# A Helical Minibinder Against a Bacterial Monooxygenase

The target, antibiotic biosynthesis monooxygenase from Nocardioides bruguierae: MTDTRPADAENVVLRGTLTAPDAQVATLVETHMPRHVELSLAEPGCLHFEVTPAAAPLTWELSERFVDTAAFRAHQARGAASEWATVSALLSEDFRITGLTD

The starting binder, 94 residues long: SDEALEEMLSEFSDEEKKKLISFAKALFKSFFKKGMSEEDQELIFTKILERIYKAGYTKELVDILELFAKAKSSEEKAAAKRAFLELLKKVKKQ

This is the structural model for those sequences.
């Protein structure tokens, strides 16, 4: 039986912010985030991945969308194994995620 | 810039410090390929060690480094790397 639910009903959406603790780390984000965005957008299940400077200092707003939970978990695994993980470890995160089934 | 690293390692002998620093650098470099200058690598390394120290996870870091140092198979090395990534997640939640 083919599932007739709308495809976007399975989407995982992440919204939130990343904050650097100081200007040196913020410079690292500015230098290395573009590659992380590029690689994320190249993932098969990534539908949207946008990072923009926030009004607050040292802060970026994130807007992410993935086809389903498996795609989101694959994204997390790739990021965790990448050089980006070392920069990301220095950041404060304030995320809200919807659509997870696990 | 090295003050947090010296404090983190102050309780270890000079020989132990050298070994721990060497293993930490080796483990850390295993995550880098083309995308990062040596200057950036050193800055990230220093900031991560400072954050681990300030969060109170020095003992867990040392345990992970010893695991990495004695790993003989690729599976054992991968396990040490995963443990380090899990430590970073804990530190991030501080």
């Amino acid at each position: 039986m083919t599932d007739t639910r709308p495809a976007d009903a399975e989407n995982v959406v992440l919204r939130g912010t990343l904050t650097a603790p100081d200007a040196q780390v913020a410079t690292l984000v500015e230098t290395h985030m573009p590659r992380h965005v590029e690689l994320s957008l190249a993932e098969p299940g990534c539908l949207h991945f946008e990072v923009t400077p926030a009004a607050a200092p040292l802060t970026w707003e994130l807007s992410e969308r993935f086809v389903d939970t498996a795609a989101f978990r694959a994204h997390q695994a790739r990021g965790a194994a990448s050089e980006w993980a070392t920069v990301s470890a220095l950041l404060s995160e304030d995320f809200r995620i919807t659509g997870l089934t696990d | 810039s090295d003050e947090a690293l010296e404090e983190m390692l102050s309780e270890f002998s000079d020989e132990e410090k050298k070994k721990l620093i060497s293993f930490a650098k080796a483990l850390f470099k295993s995550f880098f390929k083309k995308g990062m200058s040596e200057e950036d690598q050193e800055l990230i390394f220093t900031k991560i060690l400072e954050r681990i120290y300030k969060a109170g996870y020095t003992k867990e870091l040392v345990d992970i480094l010893e695991l990495f140092a004695k790993a003989k198979s690729s599976e054992e090395k991968a396990a040490a790397k995963r443990a380090f990534l899990e430590l970073l997640k804990k530190v991030k939640k501080q």

The site was mainly helical. It presented the target's nonpolar Val25, Leu28, Ala89 and Leu90 among polar residues such as Gln24, His32, Glu83, Thr86 and Glu93. The binder met it with helices 2, 3 and 5 and the loop following helix 2. All structures and binding effects here were computed, and are plausible estimates rather than measurements.

Every replacement was in the binder, and each variant was built on the running best, initially the starting design.

## The polar contacts and the nonpolar patch

The binder with Phe28 to Lys, Asp40 to Asn and Lys92 to Arg was predicted to fall far short of the running best. Asn40, in helix 3, still lay against target Leu28 but lost the aspartate's hydrogen bond to target His32. Arg92, in helix 5, kept the salt bridge to target Glu93 but not the hydrogen bond to target Ser88. Position 28 made no steady contact, so any harm from lysine may have been to the binder's fold.

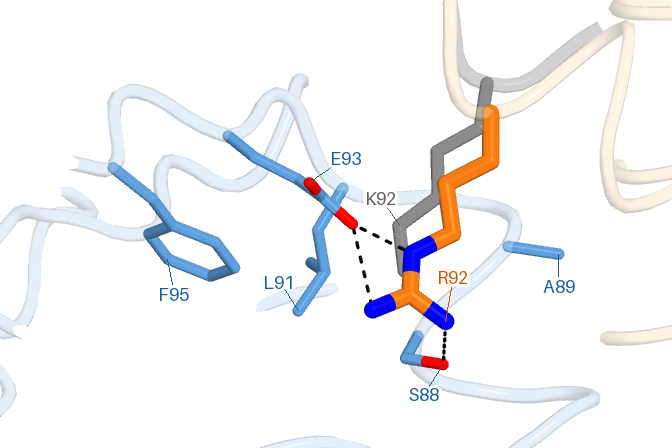
Lys92 to Arg near target Ser88, Ala89 and Glu93, with the old side chain gray, the new one orange and target residues blue. Dashes in these pictures mark polar contacts in a single prediction; only those that persist from model to model count as bonds in the text.

Where Phe32 to Leu, Lys33 to Ile and Lys92 to Arg were made, predicted affinity slipped. In helix 2, the smaller Leu32 no longer reached target Glu83 and Thr86, and Ile33 merely rested against Glu83 where a backbone hydrogen bond had been. Arg92 again lacked the bond to target Ser88.

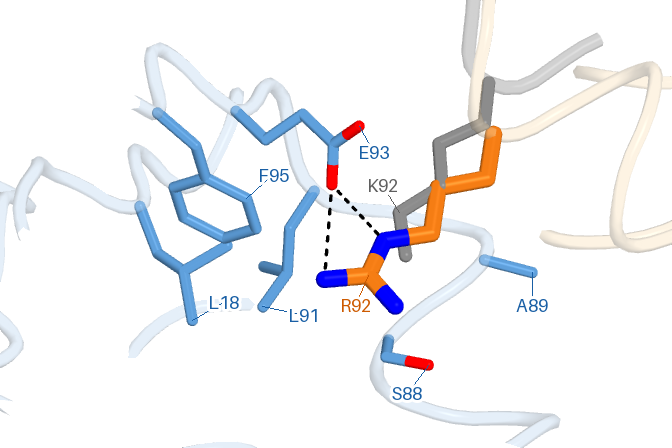
Lys92 to Arg beside target Ser88, Ala89 and Glu93.

With Leu43 to Phe and Leu88 to Met, the modelled interaction was undermined. Phe43, in helix 3, added target Val25 to its contacts with Gln24 and Leu28, but binder Lys47 lost Val25, perhaps crowded by the ring. Met88, in helix 5, only grazed target Ala89, against which leucine had packed.

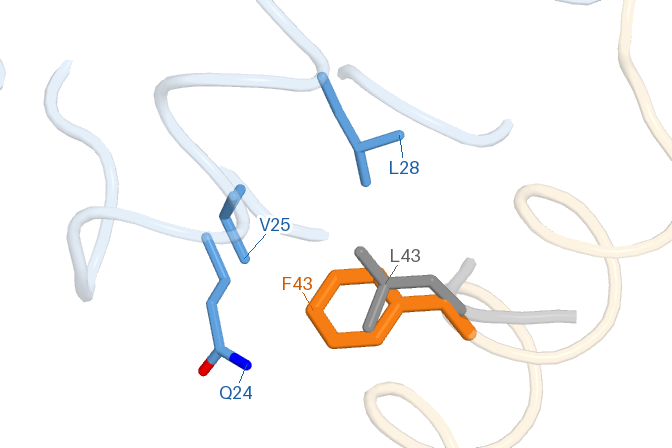
Leu43 to Phe with target Gln24, Val25 and Leu28.

The binder with Met36 to Thr and Lys47 to Ala was expected to underperform the running best badly, and could not be placed reliably on the target. Met36, in the loop, had covered target His32 and Glu83. Lys47 had bonded to target Asp22 and Gln24 while lying across Val25 and Leu90. Shortening both side chains probably removed too much contact surface.

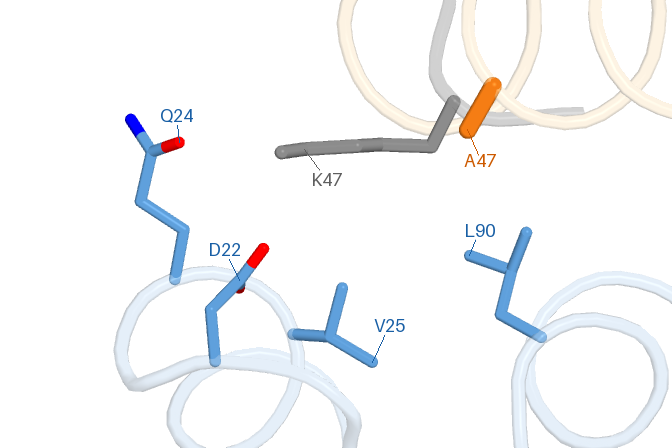
Lys47 to Ala with target Asp22, Gln24, Val25 and Leu90.

Where Phe31 to Tyr, Met36 to Leu and Lys92 to Asn were made, computed affinity fell steeply. Tyr31 gained packing against target Thr86, and Leu36 kept methionine's partners. The short, neutral Asn92 bonded to the backbone of target Ala89 but gave up the Glu93 salt bridge and the Ser88 bond, a plausible cost. Binder Lys33 also lost its bond to target Glu83.

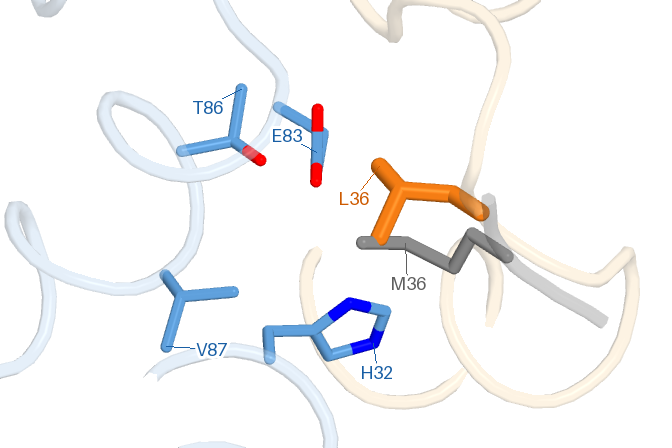
Met36 to Leu near target His32 and Glu83.

With Phe28 to Tyr, Phe32 to Ile and Asp40 to Leu, the predicted interaction was severely undermined, and no reliable binding arrangement emerged. Leucine could not reproduce aspartate's hydrogen bond to target His32, and changing both phenylalanines may have disturbed the packing of helix 2.

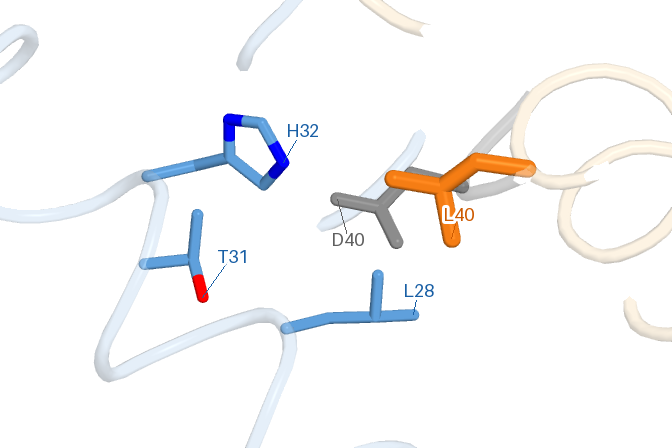
Asp40 to Leu, laid onto the earlier design's pose, near target Leu28, Thr31 and His32.

The binder with Lys34 to Ala, Leu43 to His and Leu85 to Ala was predicted to trail the running best by far, again without a dependable placement. Lys34 and Leu85 had only brushed the target, whereas Leu43 had rested on target Gln24 and Leu28. A polar ring probably suited that spot poorly, though Ala85 might also have loosened the binder's core.

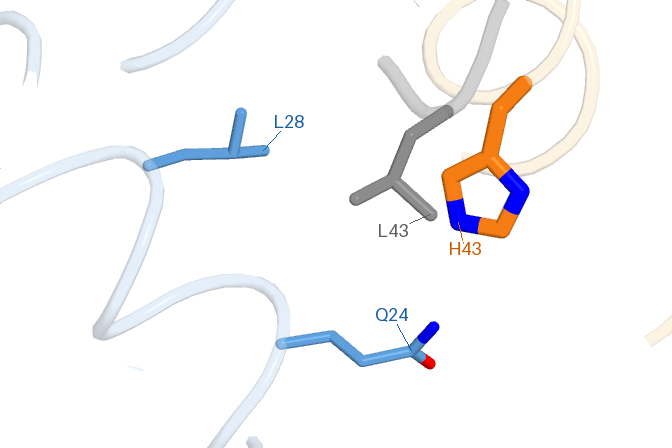
Leu43 to His, laid onto the earlier design's pose, near target Gln24 and Leu28.

## Around target Arg35 and Leu90

Where Lys34 to Glu, Ile48 to Leu and Arg51 to Lys were made, predicted affinity climbed. Lys34 had scarcely met target Glu83, whereas Glu34 formed a backbone hydrogen bond with it and a salt bridge with target Arg35. In helix 3, Leu48 preserved the packing on target Thr86 and Leu90, while Lys51 kept the bond to the target's Ala89 backbone but let go of Leu90. The new charge pair was the likeliest benefit, though it was not tested alone. This variant became the running best.

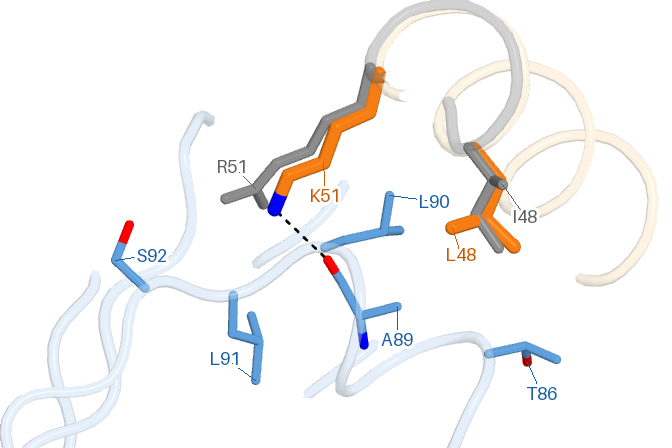
Arg51 to Lys and Ile48 to Leu near target Thr86, Ala89 and Leu90.

With Ile44 to Met, Leu48 to Tyr and Leu88 to Ile, the modelled interaction was weakened. Met44 retained target Leu28, Thr86 and Val87, and Tyr48 bonded to the Thr86 backbone. However, Ile88 lost target Ala89, and binder Lys33 and Lys51 lost their hydrogen bonds. The bulky tyrosine may have shifted the fit.

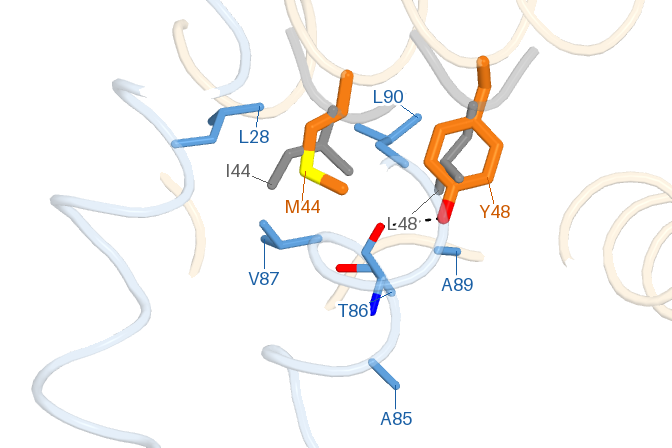
Ile44 to Met and Leu48 to Tyr near target Leu28, Thr86, Val87 and Leu90.

The binder with Glu34 to Asp and Lys51 to Trp was expected to underperform the running best. Aspartate kept the charge but lost the bridge to target Arg35, presumably for being one carbon shorter. Trp51 lay against target Ala89 and Leu90 but gave up the hydrogen bond to the Ala89 backbone.

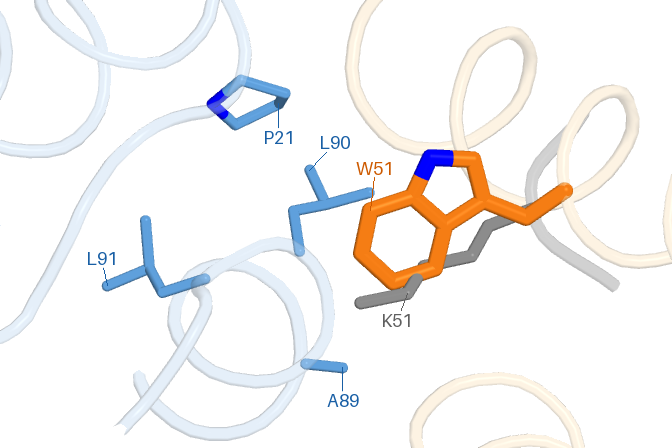
Lys51 to Trp near target Ala89, Leu90 and Leu91.

## The face of helix 3 and its flanks

Where Phe31 to Ala, Ile44 to Leu and Lys47 to Arg were made, computed affinity was roughly preserved. Position 31 hardly touched the target before or after. Leu44 added target Leu90 to isoleucine's partners, and Arg47 reproduced lysine's bonds to target Asp22 and Gln24. These replacements were not carried forward.

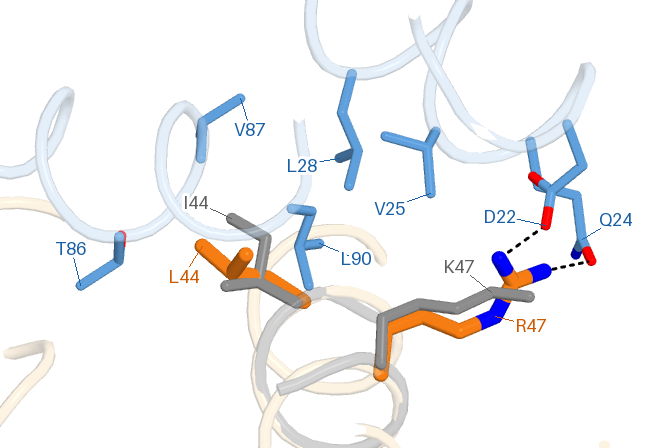
Lys47 to Arg and Ile44 to Leu near target Asp22, Gln24, Leu28 and Leu90.

With Leu43 to Asp and Lys47 to Arg, the predicted interaction was sharply undermined. Arg47 kept its polar bonds, but Asp43 all but lost target Gln24 and Leu28. Since arginine had just been tolerated, the likelier cause was the short, charged side chain facing a target leucine.

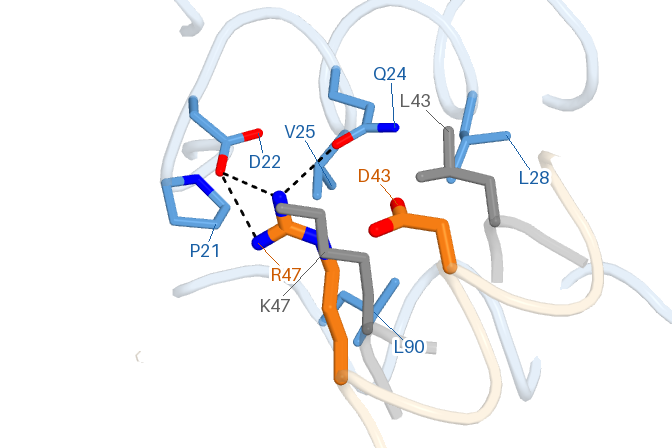
Lys47 to Arg and Leu43 to Asp near target Asp22, Gln24 and Leu28.

The binder with Phe31 to Leu and Lys89 to Gln was predicted to outbind the running best, and took its place. Leu31 remained marginal to the interface. Gln89, in helix 5, packed against target Ala80, where lysine had made no steady contact, and binder Leu85 and Leu88 gained target Ala81 and Thr86, respectively. Helix 5 seemed to sit more snugly, though either replacement could have been responsible.

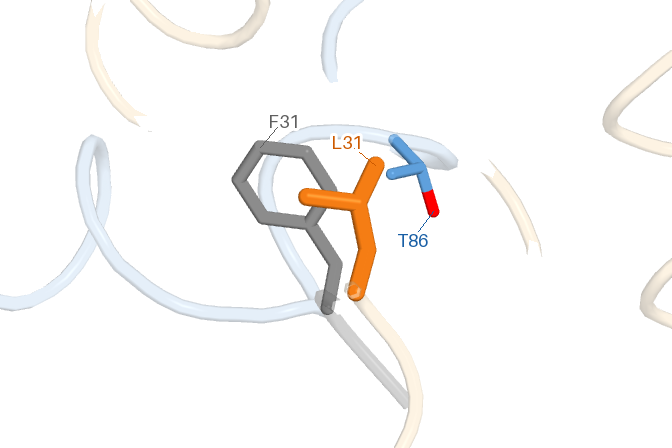
Phe31 to Leu near target Thr86.

Where Glu11 to Gln, Glu15 to Ser and Lys47 to Leu were made, modelled affinity held about level. Positions 11 and 15 had no steady contact with the target. Leu47 gave up the salt bridge to target Asp22 and the contact with Val25 but still packed on Leu90, suggesting that the charge was dispensable. The running best stayed unchanged.

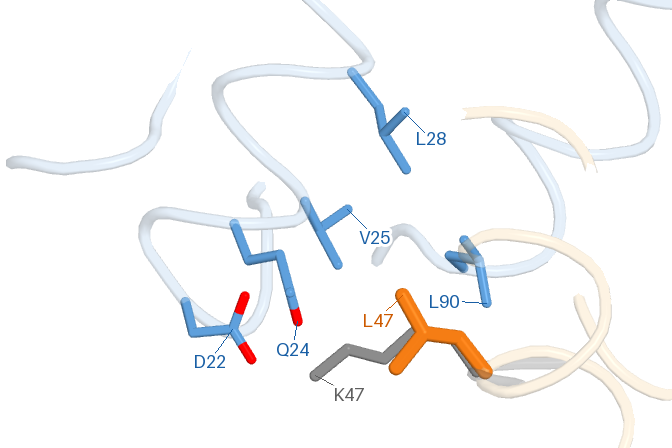
Lys47 to Leu near target Asp22, Val25 and Leu90.

With Lys33 to Asn, Ile44 to Met and Leu88 to Phe, the predicted interaction was greatly weakened. Met44 added target Leu90 and Phe88 added target Ala89. But Asn33 lost the backbone bond to target Glu83, and binder Phe32, Leu48 and Leu85 each shed packing. The longer or bulkier side chains may have displaced their neighbors.

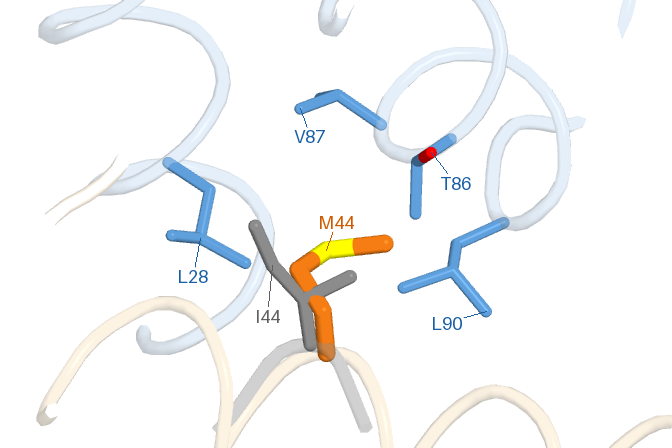
Ile44 to Met among target Leu28, Thr86, Val87 and Leu90.

The binder with Ile44 to Phe, Lys51 to Arg and Leu85 to Phe was expected to fall far below the running best. Phe44 touched target Thr86 and Leu90 but abandoned Leu28 and Val87, and Phe85 lost target Ala81. The hydrogen bonds from binder positions 33, 40 and 51 disappeared. Arginine had bonded well at 51 in the starting design, so the two rings were the stronger suspects.

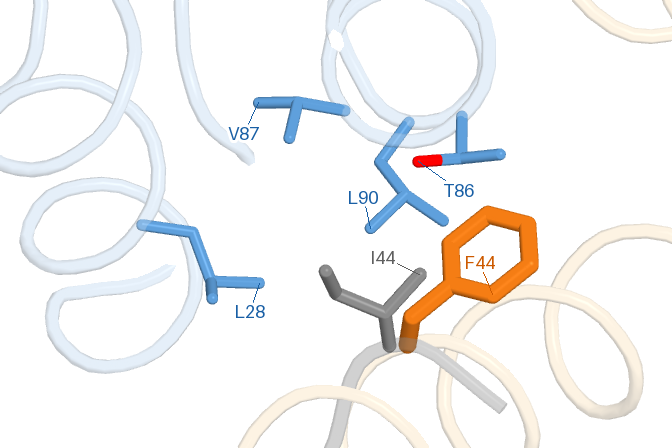
Ile44 to Phe among target Leu28, Thr86, Val87 and Leu90.

Where Met36 to Val, Gln41 to Ala and Lys47 to Leu were made, predicted affinity rose. Val36 kept target His32 and Glu83, position 41 made no steady contact, and Leu47 again retained only target Leu90. Binder Leu31 settled against target Glu83, but Phe32 and Lys33 lost their contacts and Glu34 came close to that residue's like charge. The contacts did not explain the gain. This variant became the running best.

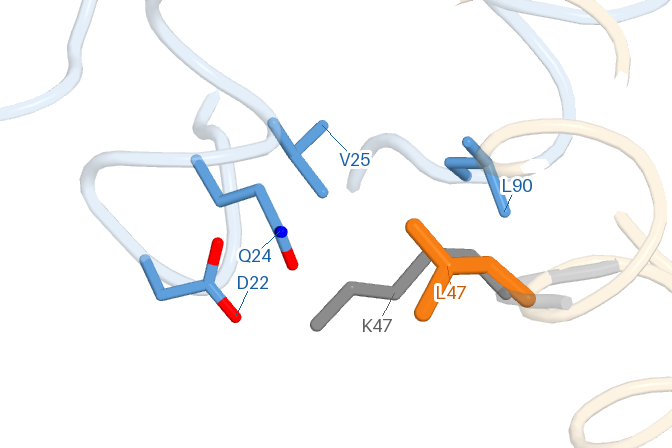
Lys47 to Leu with target Asp22, Gln24, Val25 and Leu90.

## The assembled interface

That last variant was the best overall, with a confidently modelled interface and far stronger predicted binding than the start. It carried the replacements Leu31, Glu34, Val36, Ala41, Leu47, Leu48, Lys51 and Gln89.

Its sequence: SDEALEEMLSEFSDEEKKKLISFAKALFKSLFKEGVSEEDAELIFTLLLEKIYKAGYTKELVDILELFAKAKSSEEKAAAKRAFLELLQKVKKQ

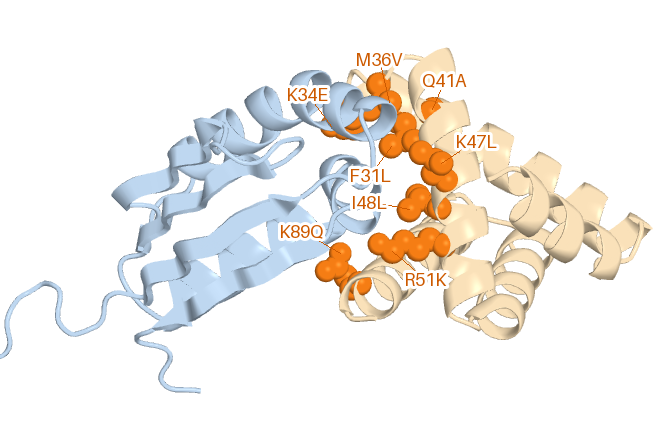
The final complex, with the target pale blue, the binder pale orange and side chains that differ from the start as orange spheres.

The predictions favored a center of medium-sized aliphatic side chains on binder helix 3: leucine at 43, isoleucine or leucine at 44 and leucine at 48, covering target Leu28, Thr86, Val87 and Leu90. Position 47 accepted lysine, arginine or leucine, each able to reach target Leu90. On the flanks, binder Val36 covered target His32 and Glu83, while Leu85, Leu88 and Gln89 met the target between Ala80 and Ala89.

Around this center, the favored designs matched polar side chains in both charge and reach: binder Glu34 to target Arg35, Asp40 to His32, Lys51 to the Ala89 backbone, and Lys92 to Ser88 and Glu93. The predictions argued against polar residues at binder position 43, aromatic rings at 43, 44, 48, 51, 85 or 88, and replacing Asp40 or Lys92. Because every variant combined replacements, these preferences remained inferences.